# Swapping residues in a nanobody against a nucleotidyl transferase domain

The target is a polymerase nucleotidyl transferase domain-containing protein from the Terrabacteria group, or possibly one domain of it: MDMEKIREIAVPILQRHGVAKAFVFGSYAKGKQGEDSDIDILIEYAPGARKSLLTHAKLINELREALQKDVDVVTEASLSPYFREKVLRERRAIL

The starting binder is a nanobody (VHH): EVQLVESGGGVVQPGGSLRLSCAASGFTISKFRLYWYRQAAGIERELIASISKKGYAAYVDSVKGRFTISRDNSENTMYLQMNSLRAEDTGLYYCTADRFYVPAGKPYLDTYWGQGTLVTVSS

Backbone model:
């Protein structure tokens, strides 16, 4: 699975969940993914989007099923300062 | 045998603190997302905190700023630091772990649960 396929599958799901911006980071963004690699996605919800731990979990499960891969979805608020810099450096936009 | 065991629950006064532990055996937590749920008497279990495989934490609004989830993969253990406890935090606290994987194109979600540890916040 490559970046274009991830975008094709993930973007409609992300948009239905009120996501305004999204990026892939980690192994898939660097082209170093293996068969067991997770897809790491950084998101920004649209202003006024309803978000909760439950809606975030539903988004993750929809992405898992559609991509047939495990998926980590994070927001800027959930990133540590160290991981934030690394993620911003390696991220690639998909939405 | 796969097992999750919570500990650290007890009785504490409002404003107090507790640290819960969730020790895993029979599997390594490194491939799993981890969660804390709580259940007050007569109410459905409520998801209160999650932590990704890479340590990204998320919380419900009612505990955000007071509770901190963390994981230590080398100790095969997850934690919940609970500060500024309130009476409404009283309940049975469970840890869970899940892993999504697709052997031979068929998706599976493994989910494991602990037995719970009781937290009582009362004067």
């Amino acid at each position: 699975m490559d970046m274009e396929k991830i975008r094709e599958i993930a973007v409609p799901i992300l948009q239905r969940h009120g996501v305004a911006k999204a990026f892939v980071f980690g192994s898939y963004a660097k082209g170093k993914q293996g068969e067991d690699s997770d897809i790491d996605i950084l998101i920004e919800y649209a202003p006024g989007a309803r978000k909760s731990l439950l809606t975030h979990a539903k988004l993750i499960n929809e992405l898992r099923e559609a991509l047939q891969k495990d998926v980590d979805v994070v927001t800027e608020a959930s990133l540590s300062p160290y991981f934030r810099e690394k993620v911003l450096r390696e991220r690639r936009a998909i939405l | 045998e796969v097992q999750l065991v919570e500990s650290g629950g007890g009785v504490v006064q409002p404003g107090g603190s507790l640290r819960l532990s969730c020790a895993a055996s029979g599997f390594t937590i490194s491939k799993f997302r981890l969660y804390w749920y709580r259940q007050a008497a007569g109410i459905e279990r409520e998801l209160i905190a999650s932590i990704s495989k890479k340590g990204y934490a998320a919380y419900v609004d009612s505990v955000k700023g007071r509770f901190t989830i963390s994981r230590d993969n080398s100790e095969n253990t997850m934690y919940l630091q609970m500060n500024s406890l309130r009476a409404e935090d009283t309940g049975l606290y469970y840890c869970t772990a899940d892993r999504f994987y697709v052997p031979a194109g068929k998706p599976y979600l493994d989910t494991y649960w602990g037995q719970g540890t009781l937290v009582t916040v009362s004067s």

The target site has an acidic patch (Asp38, Asp40, Asp70, Asp72), a hydrophobic patch (Phe25, Val74, Leu79, Phe83), and a helical stretch from Leu53 to Glu65, followed by a loop bearing Gln68. The nanobody's CDR1 and CDR2 loops meet the aspartates, CDR2 also covers the hydrophobic patch, and CDR3 lies against target Arg64 and Gln68. Residues are numbered sequentially along each chain, without an antibody scheme.

Every structure here is predicted, and every statement about binding is computed from those structures rather than measured. Each mutant is made from, and compared with, the best design so far, called the reference. All swaps are in the binder.

## CDR1 and CDR2

What happens when Thr28 is swapped to Ser? The mutant is predicted to bind about as well as the starting design, which remains the reference. Neither side chain keeps a steady contact with the target from this CDR1 position, so the lost methyl group probably has little to do there.

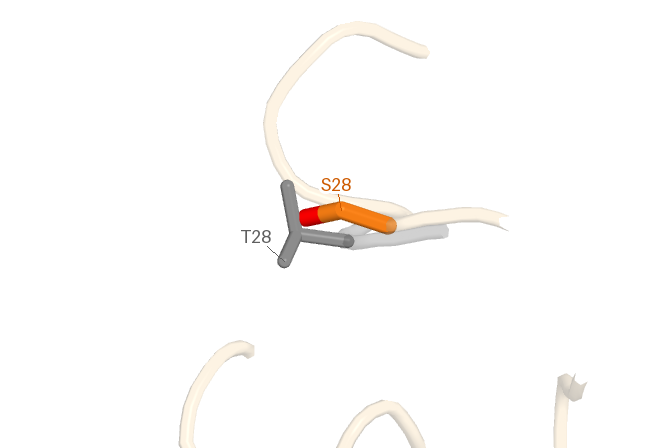
Thr28 to Ser, with the old side chain gray and the new one orange; target residues, blue in these close-ups, are too distant to appear here. These views use one predicted model apiece and draw its polar contacts as dashes; the discussion ignores those that don't recur across predictions.

How does Ser52 to His fare? Predicted binding is far worse, and the serine stays. In the reference this small CDR2 residue just grazes target Asp72, while the mutant cannot be placed on the target with confidence. An imidazole ring may be too bulky for the space beside the acidic patch.

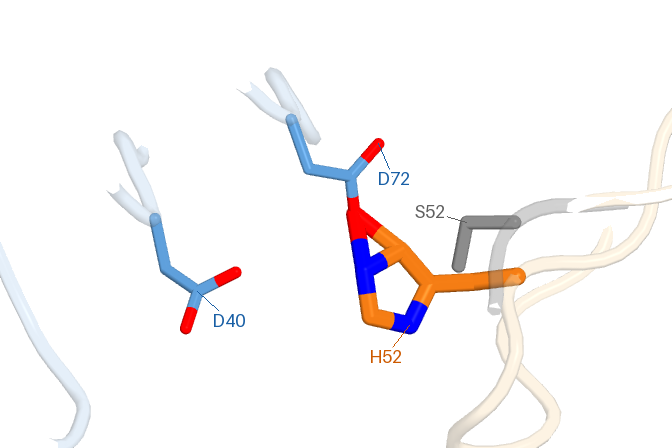
Ser52 to His, with target Asp40 and Asp72.

What does Ala57 to Arg do? This mutant is predicted to bind better and becomes the reference. Alanine and arginine both only brush target Ser78 from CDR2, so the local contacts do not explain the gain. Over in CDR3, binder Pro107 now rests against target Gln68, which may reflect a small shift in how the nanobody sits.

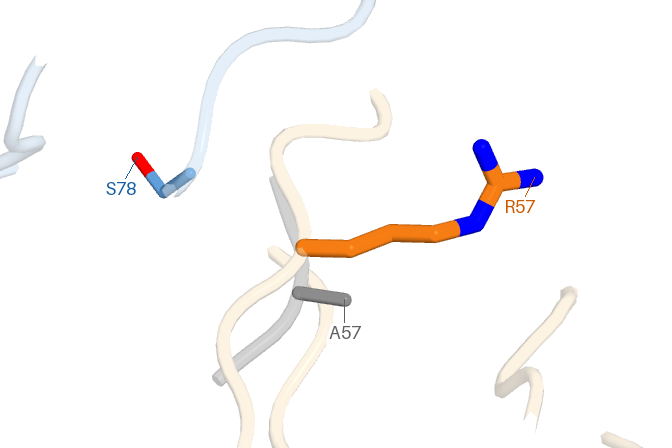
Ala57 to Arg, with target Ser78.

## Around the aspartates and Arg64

What about Lys54 to Trp together with Leu109 to Asp? The pair is predicted to bind far worse and is dropped. In the reference, binder Lys54 forms a salt bridge with target Asp40, and binder Leu109 lightly touches target Asn61 and Arg64. The mutant has no reliable binding arrangement. Trading a salt bridge for a bulky neutral ring is a plausible cause, but the effects of the two swaps cannot be separated.

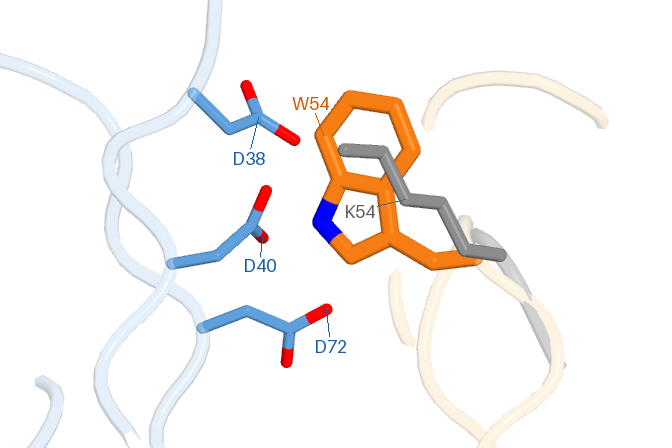
Lys54 to Trp, with the mutant laid onto the reference's pose beside target Asp38, Asp40 and Asp72.

How does the design respond to Arg33 to Tyr? It is predicted to bind far worse, so arginine is kept. This CDR1 arginine makes a salt bridge with target Asp72, despite lying near the like charge of target Arg64. Tyrosine would remove the repulsion and the attraction alike, and no convincing complex emerges, which suggests that the attraction matters more.

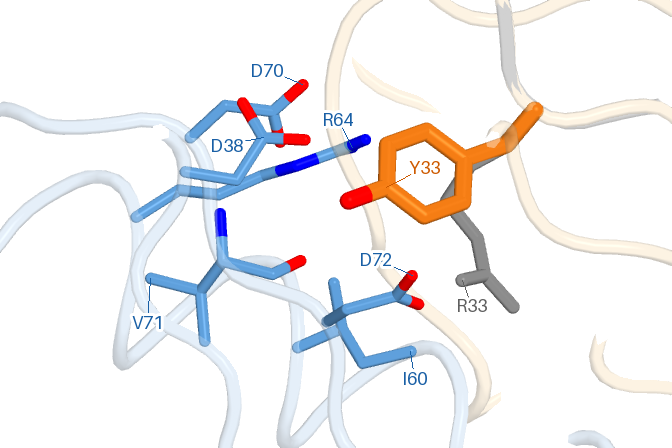
Arg33 to Tyr, overlaid on the reference's pose, with target Asp38, Ile60, Arg64, Asp70, Val71 and Asp72.

## The CDR3 loop

What comes of swapping Val102 to Tyr? The mutant is predicted to bind far worse and is set aside. Valine packs against target Gln68; tyrosine does so too and adds a hydrogen bond to it, but binder Pro107 loses its own contact with that glutamine. The larger ring may disturb the loop, though the contacts hardly account for so large a drop. An added hydrogen bond does not guarantee a better interface.

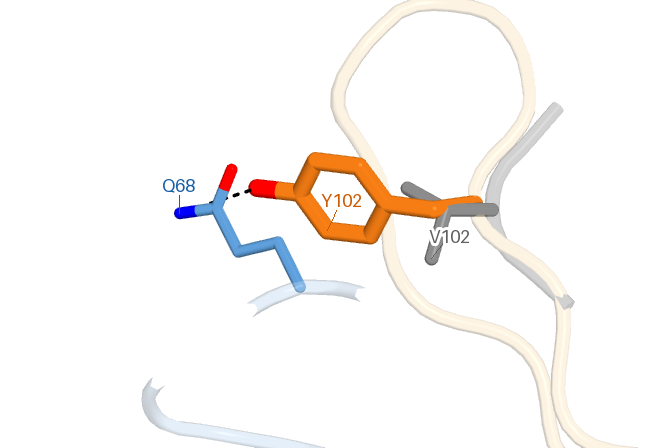
Val102 to Tyr, with target Gln68.

And Tyr108 to Arg? Predicted binding is better, and Arg108 joins Arg57 in the reference. Neither the old nor the new residue is in lasting contact with the target, so there is no direct explanation. A changed loop shape or a long-range pull toward the target's acidic residues is possible.

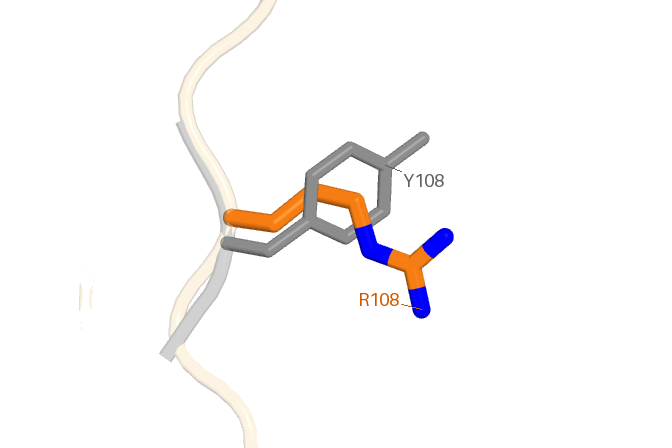
Tyr108 to Arg, with no target residue near enough to draw.

## CDR2 at the acidic patch

What is the effect of Ser52 to Asp? This mutant is predicted to bind far worse, leaving the reference unchanged. Binder Ser52 by now donates a hydrogen bond to target Asp72, and with aspartate the nanobody's position becomes uncertain. Neighbouring carboxylates would repel each other. Since histidine also does badly, the position seems to need a small, uncharged side chain.

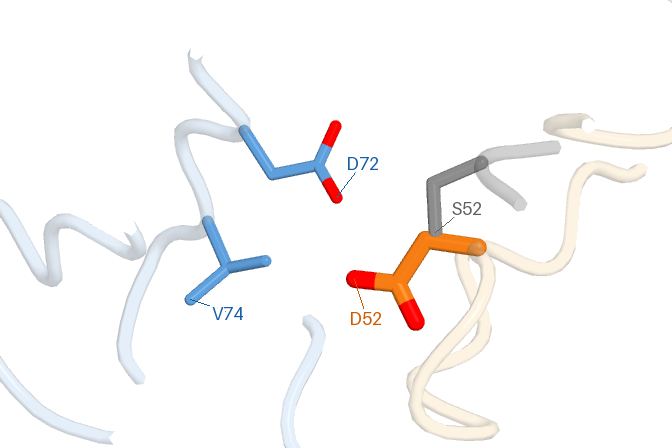
Ser52 to Asp, with target Asp72 and Val74.

Next door, what does Lys53 to Glu do? Far worse binding is predicted, and lysine stays. The lysine forms salt bridges with target Asp38 and Asp70, whereas the mutant finds no dependable fit. Reversing the charge probably turns attraction to those aspartates into repulsion.

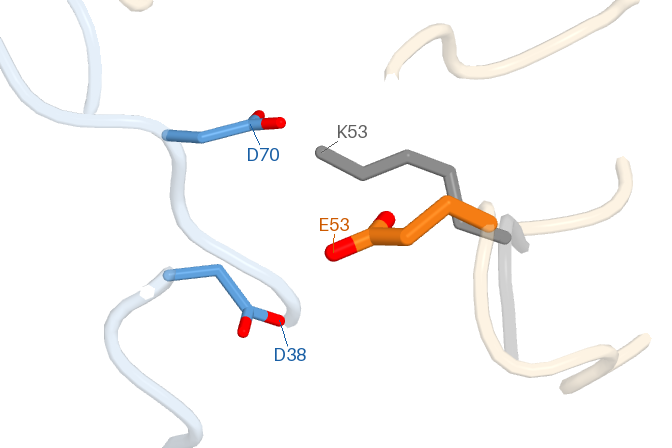
Lys53 to Glu, with target Asp38 and Asp70.

## CDR3 and CDR1

Does Lys106 to Gly make a difference? Predicted binding is essentially unchanged, and the swap is not carried forward. Neither residue holds a contact with the target. The contrast with binder Lys53 suggests that a lysine's value depends on having an acidic partner within reach.

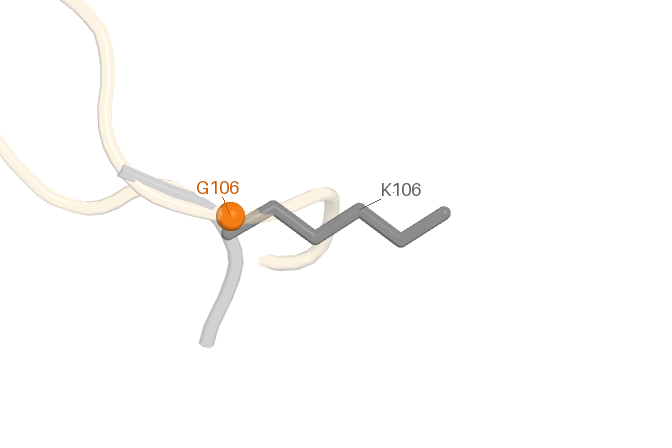
Lys106 to Gly, with no target residue close enough to show.

What happens with Arg33 to Lys plus Phe100 to Asn? The double mutant is predicted to bind far worse and is discarded. In the reference, binder Arg33 pairs with target Asp72, while binder Phe100 lies across target Arg64, Glu65, Gln68, Lys69 and Asp70. The mutant's placement is too uncertain to describe. Lysine keeps the charge but has less reach, and asparagine lacks the broad ring; either change, or both, could be responsible.

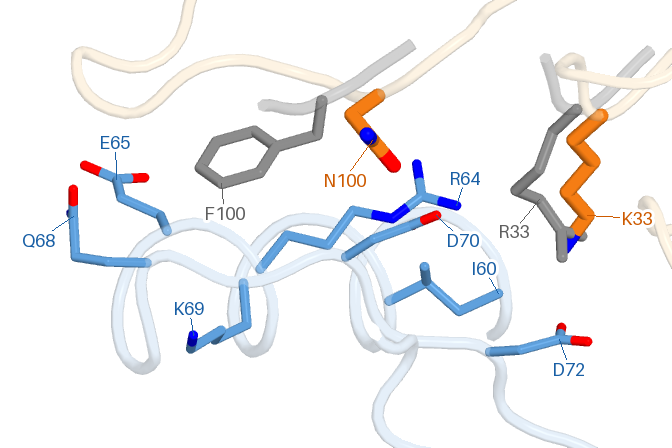
Phe100 to Asn and Arg33 to Lys, with target Ile60, Arg64, Glu65, Gln68, Lys69, Asp70 and Asp72.

How does Phe100 to Tyr compare? It is predicted to bind about the same as the reference, which keeps phenylalanine. Tyrosine covers the same target residues and adds a hydrogen bond to target Gln68, while binder Val102 loses its packing there. The aromatic ring appears to do the main work, with no net gain from the hydroxyl.

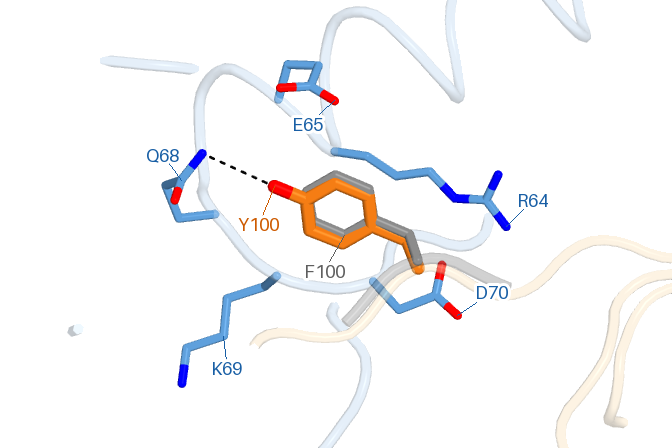
Phe100 to Tyr, with target Arg64, Glu65, Gln68, Lys69 and Asp70.

## CDR2 from the aspartates to the hydrophobic patch

What follows from Lys53 to His? The mutant is predicted to bind far worse and is not kept. Where lysine bridges target Asp38 and Asp70, histidine yields no trustworthy model of the complex. It is shorter and mostly uncharged at neutral pH. Taken with the glutamate mutant, this suggests that losing the long, positive side chain is damaging even without a charge reversal.

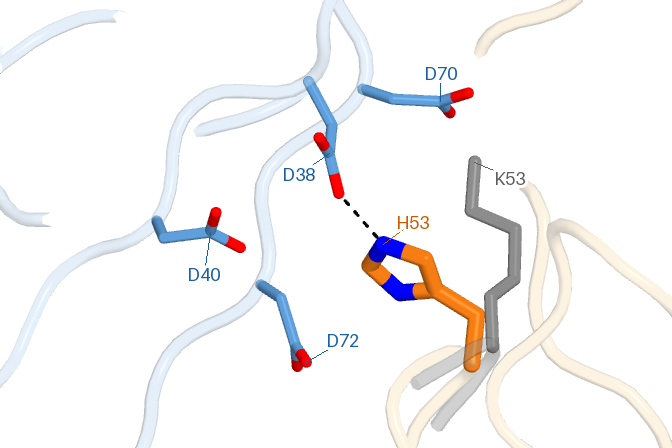
Lys53 to His, with target Asp38, Asp40, Asp70 and Asp72.

What if Arg57 goes back to Ala? Binding is predicted to stay about level, so the reference retains arginine. Both residues again make only glancing contact with target Ser78. This tempers the earlier gain from Arg57: its benefit may depend on the rest of the sequence, which now includes Arg108, or may be less firm than it first appears.

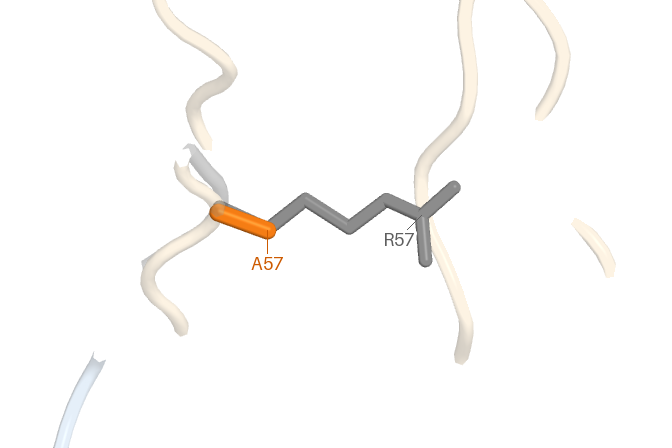
Arg57 to Ala, with no target residue within drawing range.

What does Tyr56 to Phe change? Predicted binding is much the same, and tyrosine remains. The tyrosine sits against target Phe25, Val74 and Leu79, and phenylalanine keeps those contacts while also reaching target Phe83. These neighbours are all nonpolar, which fits the idea that the ring matters and its hydroxyl is dispensable.

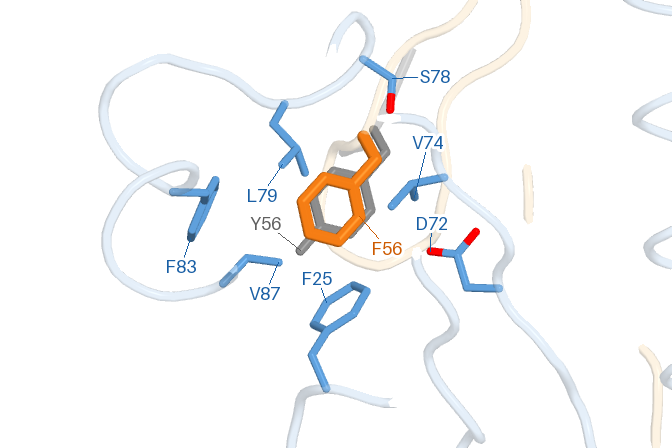
Tyr56 to Phe, with target Phe25, Asp72, Val74, Ser78, Leu79, Phe83 and Val87.

## Along the target from Leu53 to Gln68

How do Asp98 to Glu and Pro107 to Tyr fare together? This mutant is predicted to bind worse, and neither swap is adopted. Glutamate preserves the salt bridge that binder Asp98 makes with target Arg64. Tyrosine, however, only skims target Glu65 and Gln68, where proline packs against the glutamine, and binder Phe100 loses contact with target Glu65. CDR3 may sit less snugly, through either the longer acid or the loss of the rigid proline.

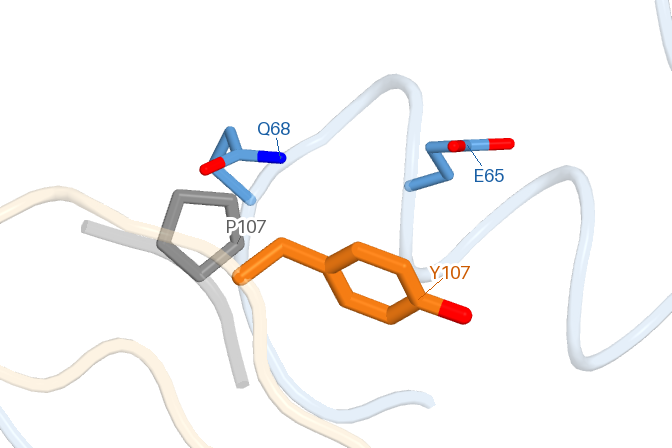
Pro107 to Tyr, with target Glu65 and Gln68.

What about Tyr59 to Phe with Leu109 to Arg? The pair is predicted to bind better, and both swaps enter the reference. Either ring at binder position 59 just brushes target Leu53. At position 109, leucine's faint contact with target Arg64 gives way to a hydrogen bond from arginine to target Asn61. The new arginine lies near the like charge of target Arg64, while binder Arg33 no longer does. The visible changes centre on position 109, but neither swap is tested alone, so the gain belongs to the pair.

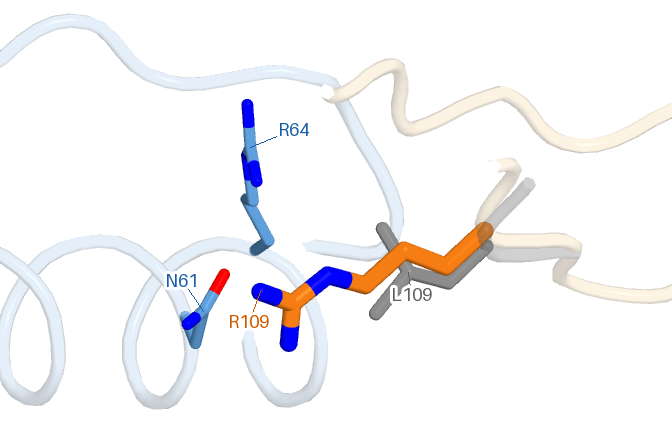
Leu109 to Arg, with target Asn61 and Arg64.

## The hydrophobic patch

In this new reference, what does Tyr56 to Phe do? The mutant is again predicted to bind about equally well, and tyrosine is retained. This time both rings contact target Phe25, Val74, Leu79 and Phe83. The same outcome in a second background supports the inference that either ring suits this patch.

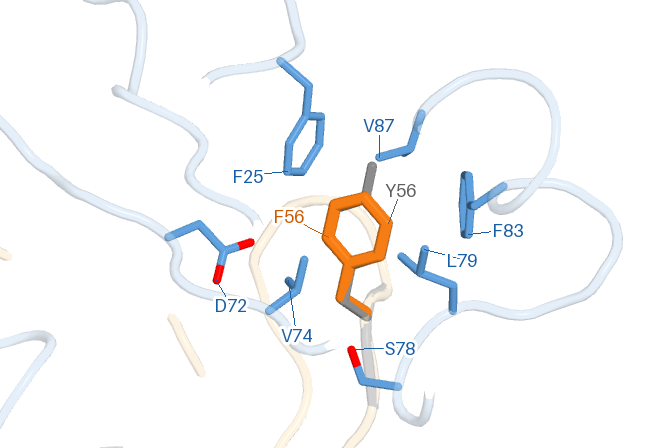
Tyr56 to Phe, shown among target Phe25, Asp72, Val74, Ser78, Leu79, Phe83 and Val87.

## The whole interface

The best design overall carries Ala57 to Arg, Tyr59 to Phe, Tyr108 to Arg and Leu109 to Arg. It is predicted to bind far better than the starting nanobody, and its interface is modelled with confidence.

Its sequence is: EVQLVESGGGVVQPGGSLRLSCAASGFTISKFRLYWYRQAAGIERELIASISKKGYRAFVDSVKGRFTISRDNSENTMYLQMNSLRAEDTGLYYCTADRFYVPAGKPRRDTYWGQGTLVTVSS

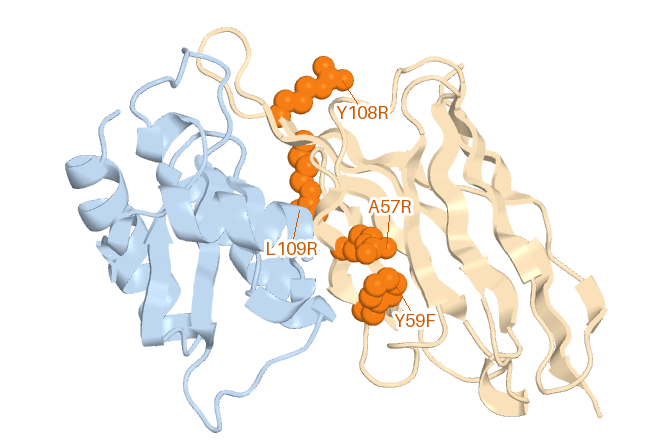
The final complex, with the target pale blue, the binder pale orange and the side chains that differ from the start as orange spheres.

What does this target want from a binder? The predictions favor long, positive side chains facing its acidic patch: binder Arg33 at target Asp72, Lys53 at target Asp38 and Asp70, and Lys54 at target Asp40, although Lys54 is only tested in a double mutant. Beside them, they favor a small serine at binder position 52, hydrogen-bonded to target Asp72.

Aromatic rings supply broad packing, with Phe or Tyr serving about equally at binder position 56 on the hydrophobic patch and at position 100 near target Arg64 and Gln68. In the final model, binder Asp98 pairs with target Arg64, binder Val102 and Pro107 rest on target Gln68, and binder Arg109 reaches target Asn61. Binder Tyr35, Leu47 and Val60 cover the nonpolar surface formed by target Leu53, Leu54 and Ala57.

Every predicted gain includes a new arginine outside the original core contacts, but positive charge is no general rule, since removing Arg57 or Lys106 changes little. The predictions argue most clearly against removing or reversing the charges that face the aspartates, placing bulk or an acid at binder position 52, and putting a large ring at position 102.